Changing a nanobody against a DUF5615 family PIN-like protein

The target is a DUF5615 family PIN-like protein from Argonema: MKLLLDECIDRKLAKEFVGYEVKTVSQMGWAGTKNGQLLALAAAEFDIFITVDRNLSFQQNLPEFDIAVIVLQASSNRLADLTPLIPKVLGALPTAINGQAIVIGK

The starting binder is a nanobody, numbered sequentially along its chain: EVQLVESGGGLVQPGGSLRLSCTASGMTGSINAMGWYRQAPGNQRELAATIYSSGRTFYADSVKGRFTISRDKNTVYLQMNSLKPEDTAVYYCHLLDQIGRGWVEFYWGQGTQVTVSS

All structures and shifts in binding described here come from computation, not experiment.

The first mutant carries Gly102Leu, Val104Ile and Phe106Arg in the binder's CDR3 loop. The original residues form backbone hydrogen bonds with target Ala101 and Val103. Val104 also rests against target Gln100 and Ile102, and Phe106 against target Lys88, Gly91, Ala92 and Ile102. Predicted affinity is far lower, so the starting design remains the incumbent, the best so far. The nanobody docks elsewhere, with Ile104 beside target Gln37 and Arg106 in a salt bridge with target Glu64. A charge in place of the phenyl ring may make the original, largely nonpolar site untenable.

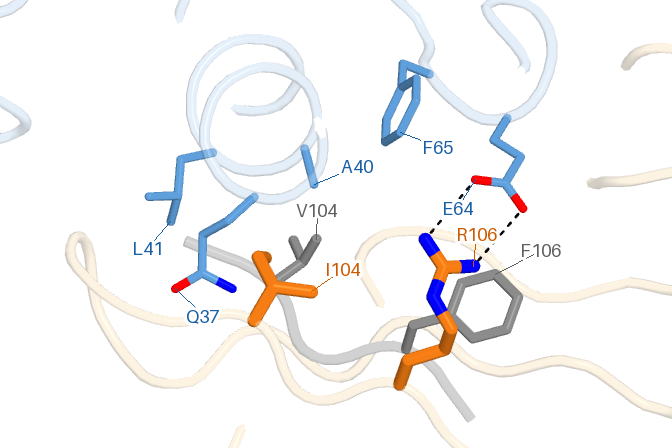
Val104Ile and Phe106Arg near target Gln37, Leu41 and Glu64, with the old binder overlaid on the new pose; old side chains are gray, new ones orange and target residues blue. The close-ups each come from a single predicted structure, whose polar contacts are dashed; the description keeps to bonds found in a majority of the models.

The next mutant pairs Asn32Asp in CDR1, where asparagine grazes target Gln100, with Phe106Trp, which enlarges the ring beside target Gly91 and Ala92. It comes out far behind in the prediction. No reliable binding arrangement emerges, perhaps because an indole is too large for the space the phenyl ring fills.

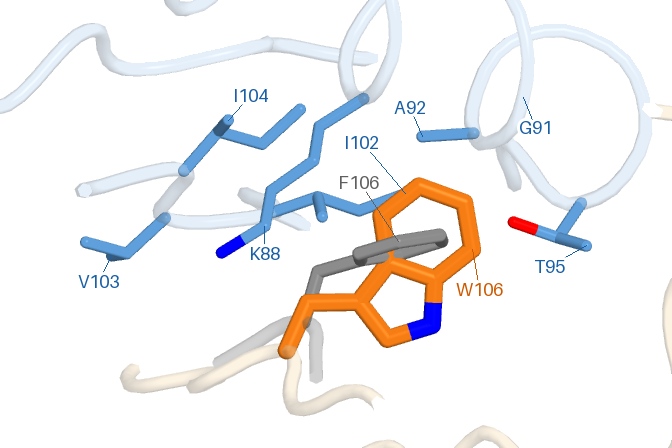
Phe106Trp, overlaid on the incumbent's pose, among target Lys88, Gly91, Ala92 and Ile102.

Arg101Tyr, Gly102Asn and Val104Thr come together. Arg101 brushes the target around Gln59 and Pro63, Gly102 bonds to the backbone of target Ala101, and Val104 lies against target Gln100 and Ile102. The mutant is far inferior by the score. Tyr101 finds no lasting partner, while Asn102 reaches target Pro63 and Gln100. Thr104 keeps the backbone bonds and adds a hydrogen bond to target Ala101, but loses valine's packing. Threonine is shaped like valine, so nonpolar character may be what matters here.

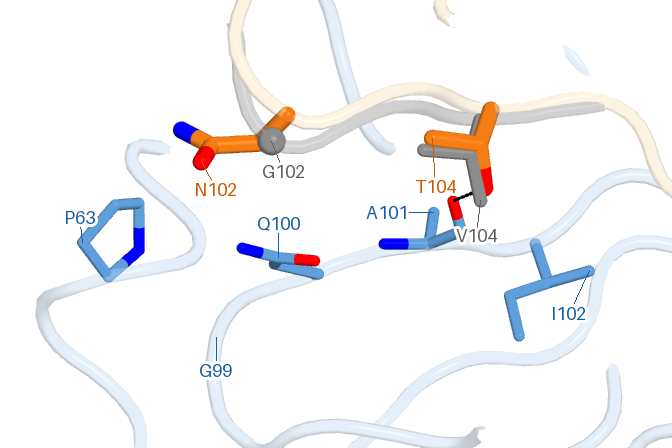
Val104Thr and Gly102Asn beside target Pro63, Gln100, Ala101 and Ile102.

Ile99Leu and Val104Ile exchange aliphatic side chains, one in faint contact with target Val103 and the other against target Gln100 and Ile102. The modelled interface deteriorates sharply. The nanobody can no longer be placed with confidence, so there are no contacts to explain the loss. Position 104 may be sensitive to a single extra carbon, though the change at 99 could also contribute.

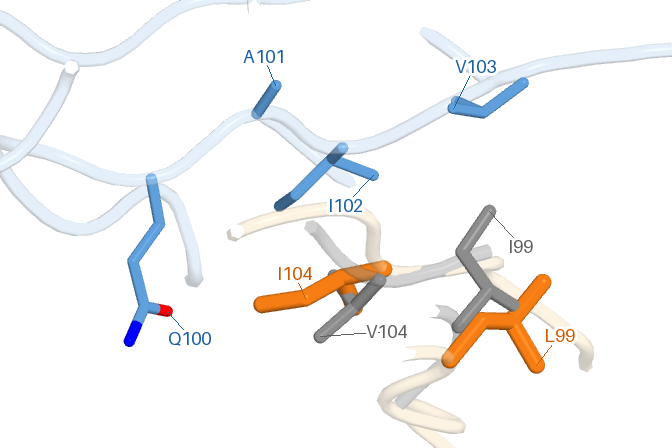
Val104Ile and Ile99Leu along target Gln100 to Val103.

Another mutant combines Asn32Ser, Ile99Val and Phe106Leu. The first two positions only skim target Gln100 and Val103, respectively, whereas Phe106 sits between a target helix and strand. Predicted affinity is much lower, and the complex has no dependable geometry. Leucine is hydrophobic too, but it plausibly lacks the broad, flat surface needed to span that site.

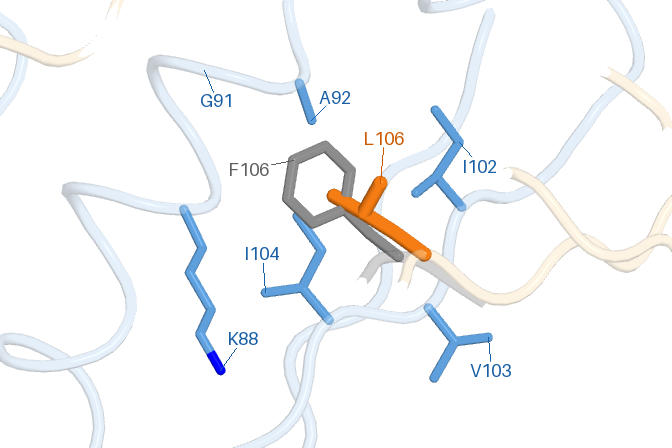
Phe106Leu among target Lys88, Gly91, Ala92 and Ile102.

Ile99Val is then tried with Val104Pro. Ile99 has only a glancing contact with target Val103, while the backbone of Val104 pairs with target Ala101 and Val103. This mutant falls far behind in the prediction and yields no convincing complex. Proline has no amide hydrogen to donate and restricts the backbone, so it probably interrupts the strand pairing.

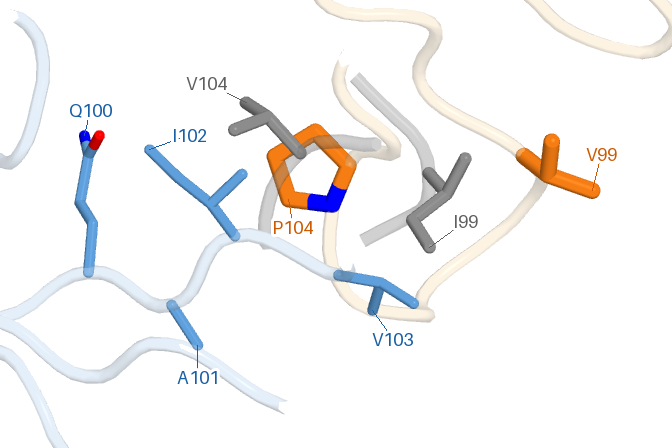
Val104Pro and Ile99Val beside target Gln100, Ala101, Ile102 and Val103.

Asn32Ser with Gly102Tyr shortens the residue near target Gln100 and adds a ring where glycine offers only a backbone bond to target Ala101. By the score, the result is greatly inferior. Tyr102 retains that bond and leans on target Leu62 and Pro63, while Ser32 has no persistent contact. These contacts do not explain so large a loss, but they show that added packing need not mean higher predicted affinity.

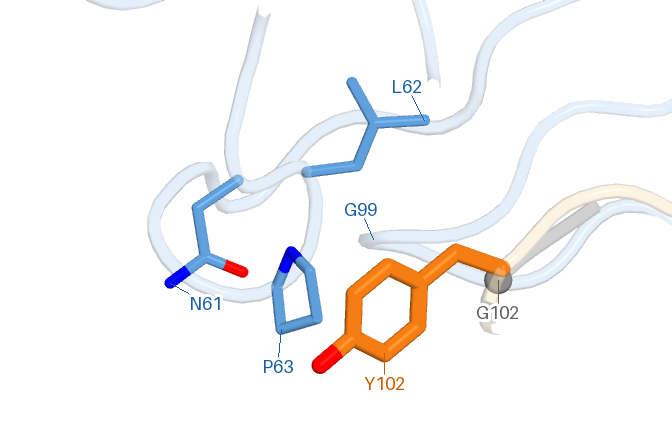
Gly102Tyr near target Asn61, Leu62, Pro63 and Gly99.

Next come Tyr52Arg in CDR2 and Trp103Ile in CDR3. Tyr52 has no stable partner, and Trp103 lies across target Gln59, Val71, Ala101 and Val103. Predicted affinity is higher, and this mutant becomes the incumbent. Ile103 settles against target Ser57 and Phe58, and Arg52 just reaches target Ile97. The smaller branched side chain may fit more comfortably beside the target helix, although the gain belongs to the pair.

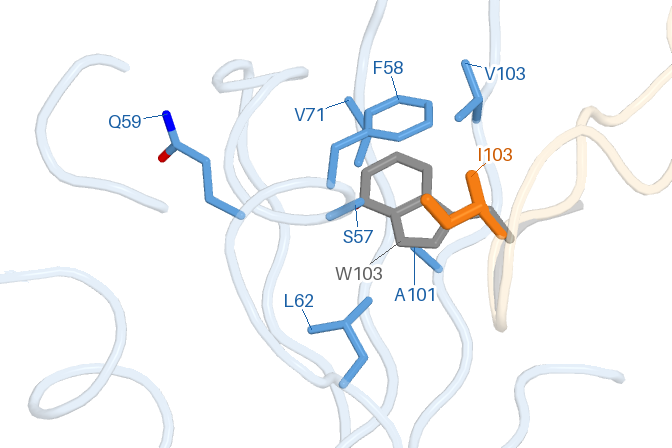
Trp103Ile among target Ser57, Phe58, Gln59, Val71 and Val103.

On this background, Ile103Lys, Val104Leu and Phe106Glu are introduced. Ile103 touches target Ser57 and Phe58, Val104 touches target Gln100 and Ile102, and Phe106 now meets target Lys88, Ala92, Ile102 and Ile104. The modelled interface deteriorates severely, leaving no well-defined binding mode. A likely cause is the cost of stripping water from charged groups at mostly nonpolar sites, which nearby target Lys88 apparently cannot offset.

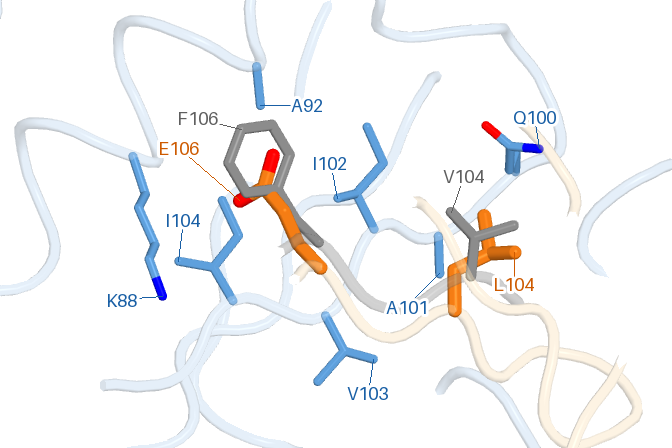
Val104Leu and Phe106Glu, overlaid on the incumbent's pose, near target Lys88, Gln100, Ile102 and Ile104.

Ile103Arg and Phe106Leu replace the side chain against target Phe58 and the ring beside target Ala92 and Ile102. The mutant comes out far behind the incumbent in the prediction. Its placement is uncertain, as with the earlier mutant containing Leu106. That repetition suggests the ring matters, though a charge at 103 could be costly too.

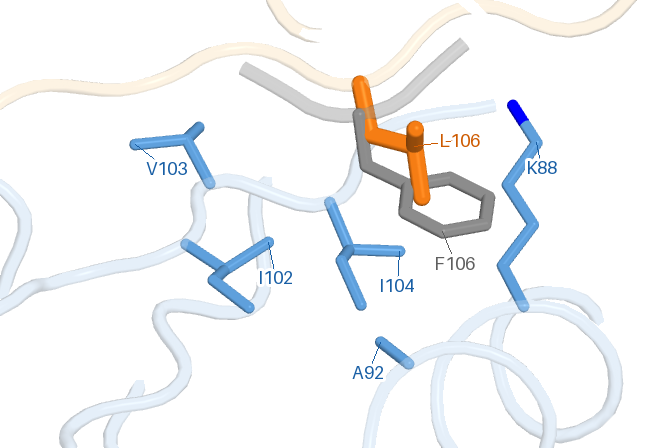
Phe106Leu, superimposed on the incumbent's pose, with target Lys88, Ala92, Ile102 and Ile104.

Asn32Asp returns alongside Glu105Tyr. Asn32 is at the edge of contact with target Gln100, and Glu105 rests on target Val103. The mutant is superior by the score, and both changes are carried forward. Asp32 now forms a hydrogen bond with target Gln100, Tyr105 stays on target Val103, and binder Arg52 gains a hydrogen bond to the backbone of target Thr95. A carboxylate is a good acceptor for glutamine's amide, and an aromatic ring probably suits valine better than glutamate does. Since Asp32 is accepted here, Trp106 looks the likelier cause of the earlier loss.

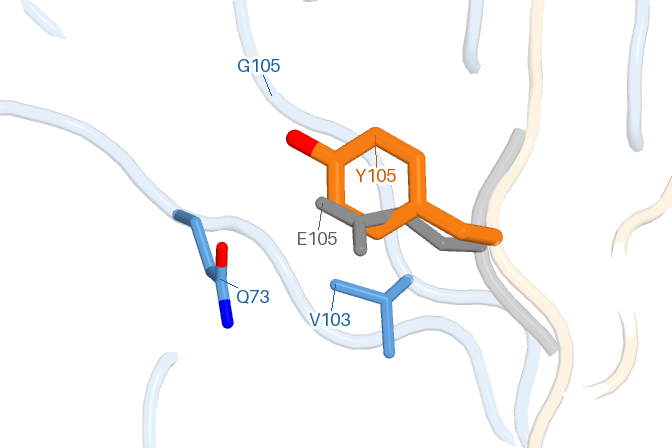
Glu105Tyr beside target Gln73, Val103 and Gly105.

Val104Glu and Phe106Tyr put an acid at the position facing target Gln100 and Ile102, and a hydroxyl on the ring against target Gly91 and Ala92. Predicted affinity drops steeply. The model settles on no trustworthy arrangement, possibly because both changes bring polar groups into places that favor hydrocarbon.

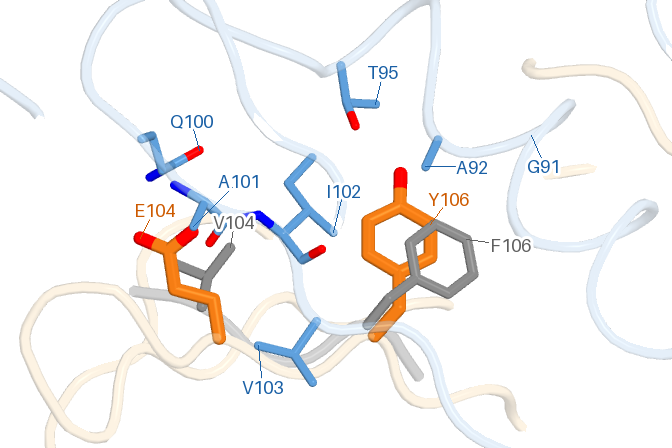
Phe106Tyr and Val104Glu, overlaid on the incumbent's pose, near target Gly91, Ala92, Gln100 and Ile102.

Gly102Arg and Val104Tyr enlarge two residues paired with the backbone of target Ala101, of which the valine also contacts target Gln100 and Ile102. This mutant is far inferior by the score. The backbone pairing survives, Arg102 lies against target Pro63 and Gln100, and Tyr104 hydrogen-bonds to that glutamine. However, position 104 loses target Ile102, and binder Arg52 loses its bond to target Thr95. The new contacts seem a poor exchange for the old.

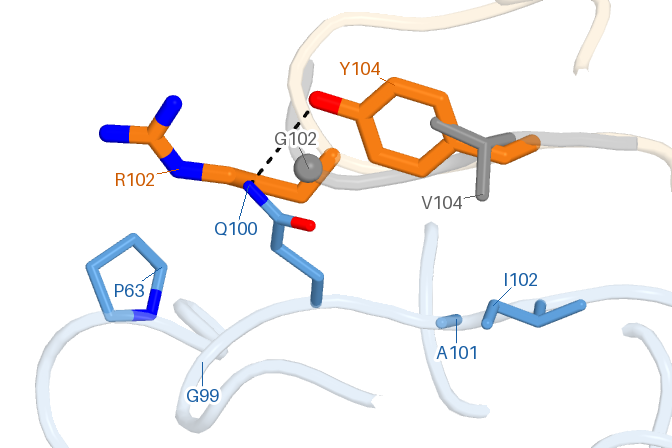
Val104Tyr and Gly102Arg with target Pro63, Gln100 and Ile102.

In the following mutant, Gly102Glu adds a side chain at the backbone link to target Ala101, and Tyr105Phe removes the hydroxyl from the ring on target Val103. Predicted affinity is lower. Both contacts persist, Glu102 meets target Leu62 and Pro63, and binder Arg52 comes to rest on target Ile97. A carboxylate beside nonpolar residues may be unfavorable, but the missing hydroxyl could matter as well.

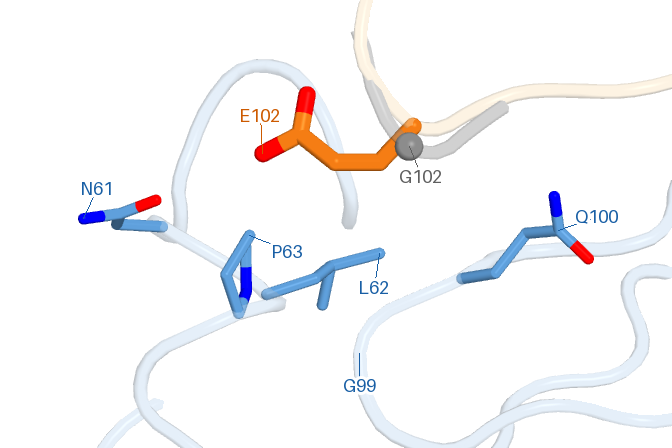
Gly102Glu near target Asn61, Leu62, Pro63 and Gln100.

Ser30Gly, Thr57Ile and Gly102Asn place one change in each CDR. Binder Ser30 and Thr57 have no consistent target contact, and Gly102 has only its backbone bond to target Ala101. The modelled interface improves, and all three changes enter the incumbent. Asn102 keeps the bond and adds contact with target Pro63, while Gly30 and Ile57 remain unengaged. A small neutral amide may suit this spot, though the other changes could act through loop shape. The earlier loss with Asn102 now seems more likely due to its companions, Tyr101 and Thr104.

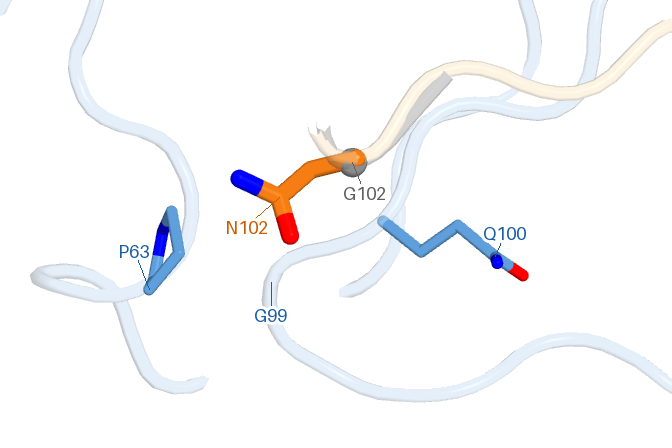
Gly102Asn beside target Pro63, Gly99 and Gln100.

Asp32Trp and Phe106His replace the hydrogen-bond partner of target Gln100 and the ring lodged between target helix and strand. The prediction puts this mutant far behind, with no credible docking. Tryptophan cannot reproduce aspartate's acceptor chemistry, and histidine is smaller and more polar than phenylalanine, so either could be responsible.

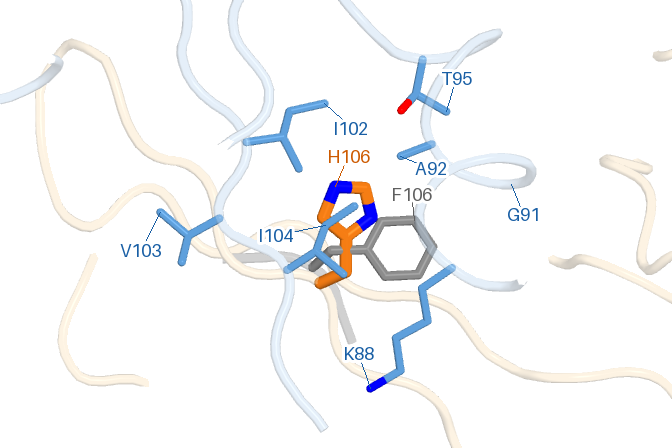
Phe106His, overlaid on the incumbent's pose, among target Lys88, Gly91, Ala92 and Ile102.

Arg52Thr is combined with Asn102Pro. Arg52 bonds to the backbone of target Thr95, while Asn102 touches target Pro63 and pairs with target Ala101. Predicted affinity is much lower. Pro102 preserves the pairing and contacts target Leu62 and Pro63, but Thr52 makes no lasting contact, and binder Phe106 slips off target Ile104. Threonine is probably too short to replace arginine's bond, and proline may also shift the loop.

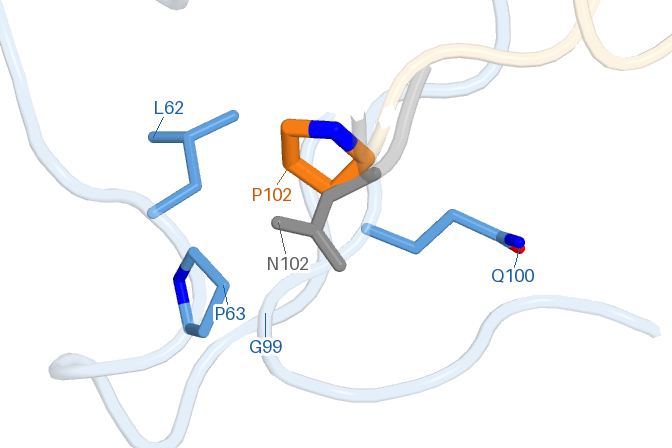
Asn102Pro near target Leu62, Pro63, Gly99 and Gln100.

Val104Met and Phe106Tyr alter the two side chains that share target Ile102. The modelled interface deteriorates greatly. The backbone bonds hold, but Met104 loses target Gln100, and Tyr106 keeps target Lys88 and Ala92 while giving up Gly91, Ile102 and Ile104. New contacts from binder Gln44 to target Val18 and binder Leu96 to target Ile102 do not compensate. The longer side chains appear to spoil a close fit.

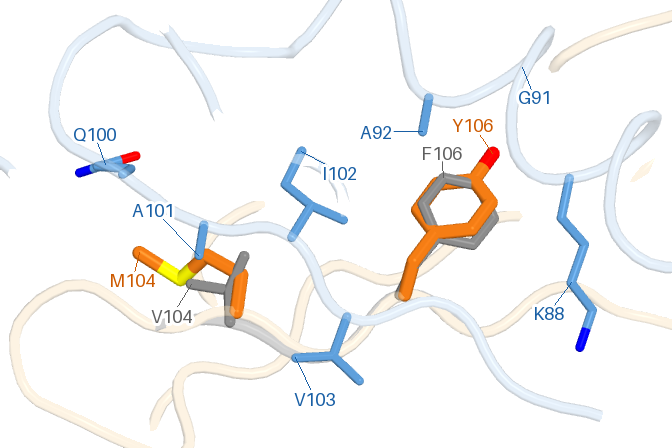
Phe106Tyr and Val104Met with target Lys88, Ala92, Gln100 and Ile102.

Gln98Arg changes a CDR3 residue with no regular target partner, and Asn102Gly removes the side chain against target Pro63. The mutant comes out behind in the prediction. Arg98 finds no partner either, and Gly102 keeps only the backbone bond, although binder Arg101 now meets target Phe58. This supports a contribution from the asparagine, without separating it from the effect of the added charge.

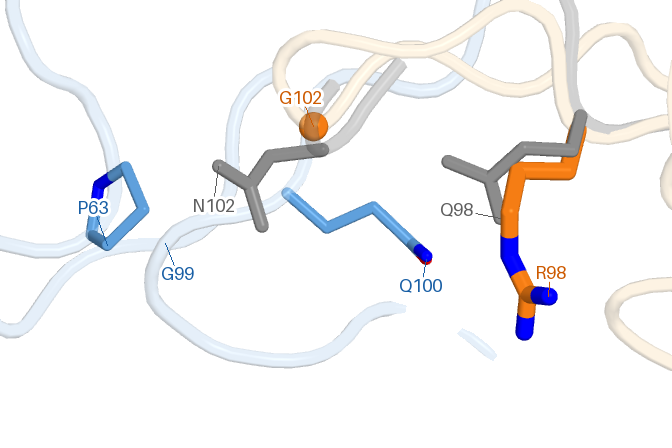
Asn102Gly and Gln98Arg, with target Pro63, Gly99 and Gln100.

The best design overall carries Ser30Gly, Asn32Asp, Tyr52Arg, Thr57Ile, Gly102Asn, Trp103Ile and Glu105Tyr. Its predicted affinity is far higher than that of the starting nanobody, and its interface is modelled with confidence.

Its sequence is: EVQLVESGGGLVQPGGSLRLSCTASGMTGGIDAMGWYRQAPGNQRELAATIRSSGRIFYADSVKGRFTISRDKNTVYLQMNSLKPEDTAVYYCHLLDQIGRNIVYFYWGQGTQVTVSS

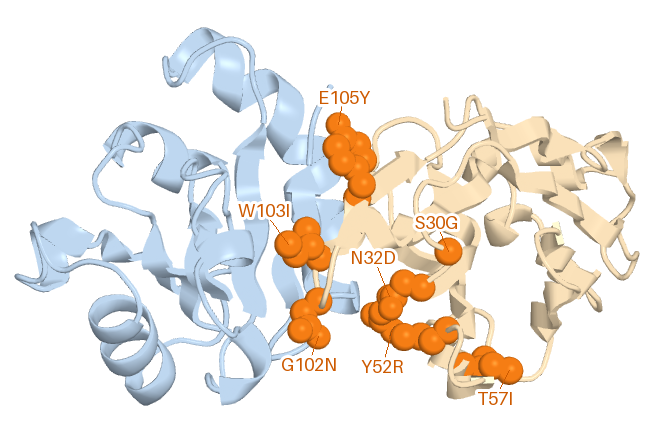
The whole complex, with the target pale blue, the binder pale orange and side chains that differ from the start as orange spheres.

The predictions favor a binder whose CDR3 runs alongside a target strand, with the backbone at positions 102, 104 and 106 bonded to target Ala101 and Val103. That pairing is not enough alone, since several mutants keep it and still fall behind. Binder position 104 is best served by compact, nonpolar valine against target Gln100 and Ile102, and position 106 by a plain phenyl ring between the target's Lys88 to Ala92 helix and its Ile102 and Ile104. Every mutant altering either position is far inferior by the score, although each also carries another change. Binder framework residues Tyr37 and Trp108 support the same helix, the former at target Gly91 and the latter at target Pro87 and Lys88.

Around this core, the favored combination has a small neutral amide at binder position 102 against target Pro63, a branched aliphatic residue at 103 against target Ser57 and Phe58, and Ile99 and Tyr105 on target Val103. Hydrogen bonds complete it, from a short acid at 32 to target Gln100 and from a long arginine at 52 to the backbone of target Thr95. These gains arrive in groups, so individual shares remain uncertain. The predictions argue against charge at binder positions 103, 104 and 106, against proline, polarity or extra bulk at 104, and against trading the close fit of Val104 and Phe106 for additional contacts elsewhere.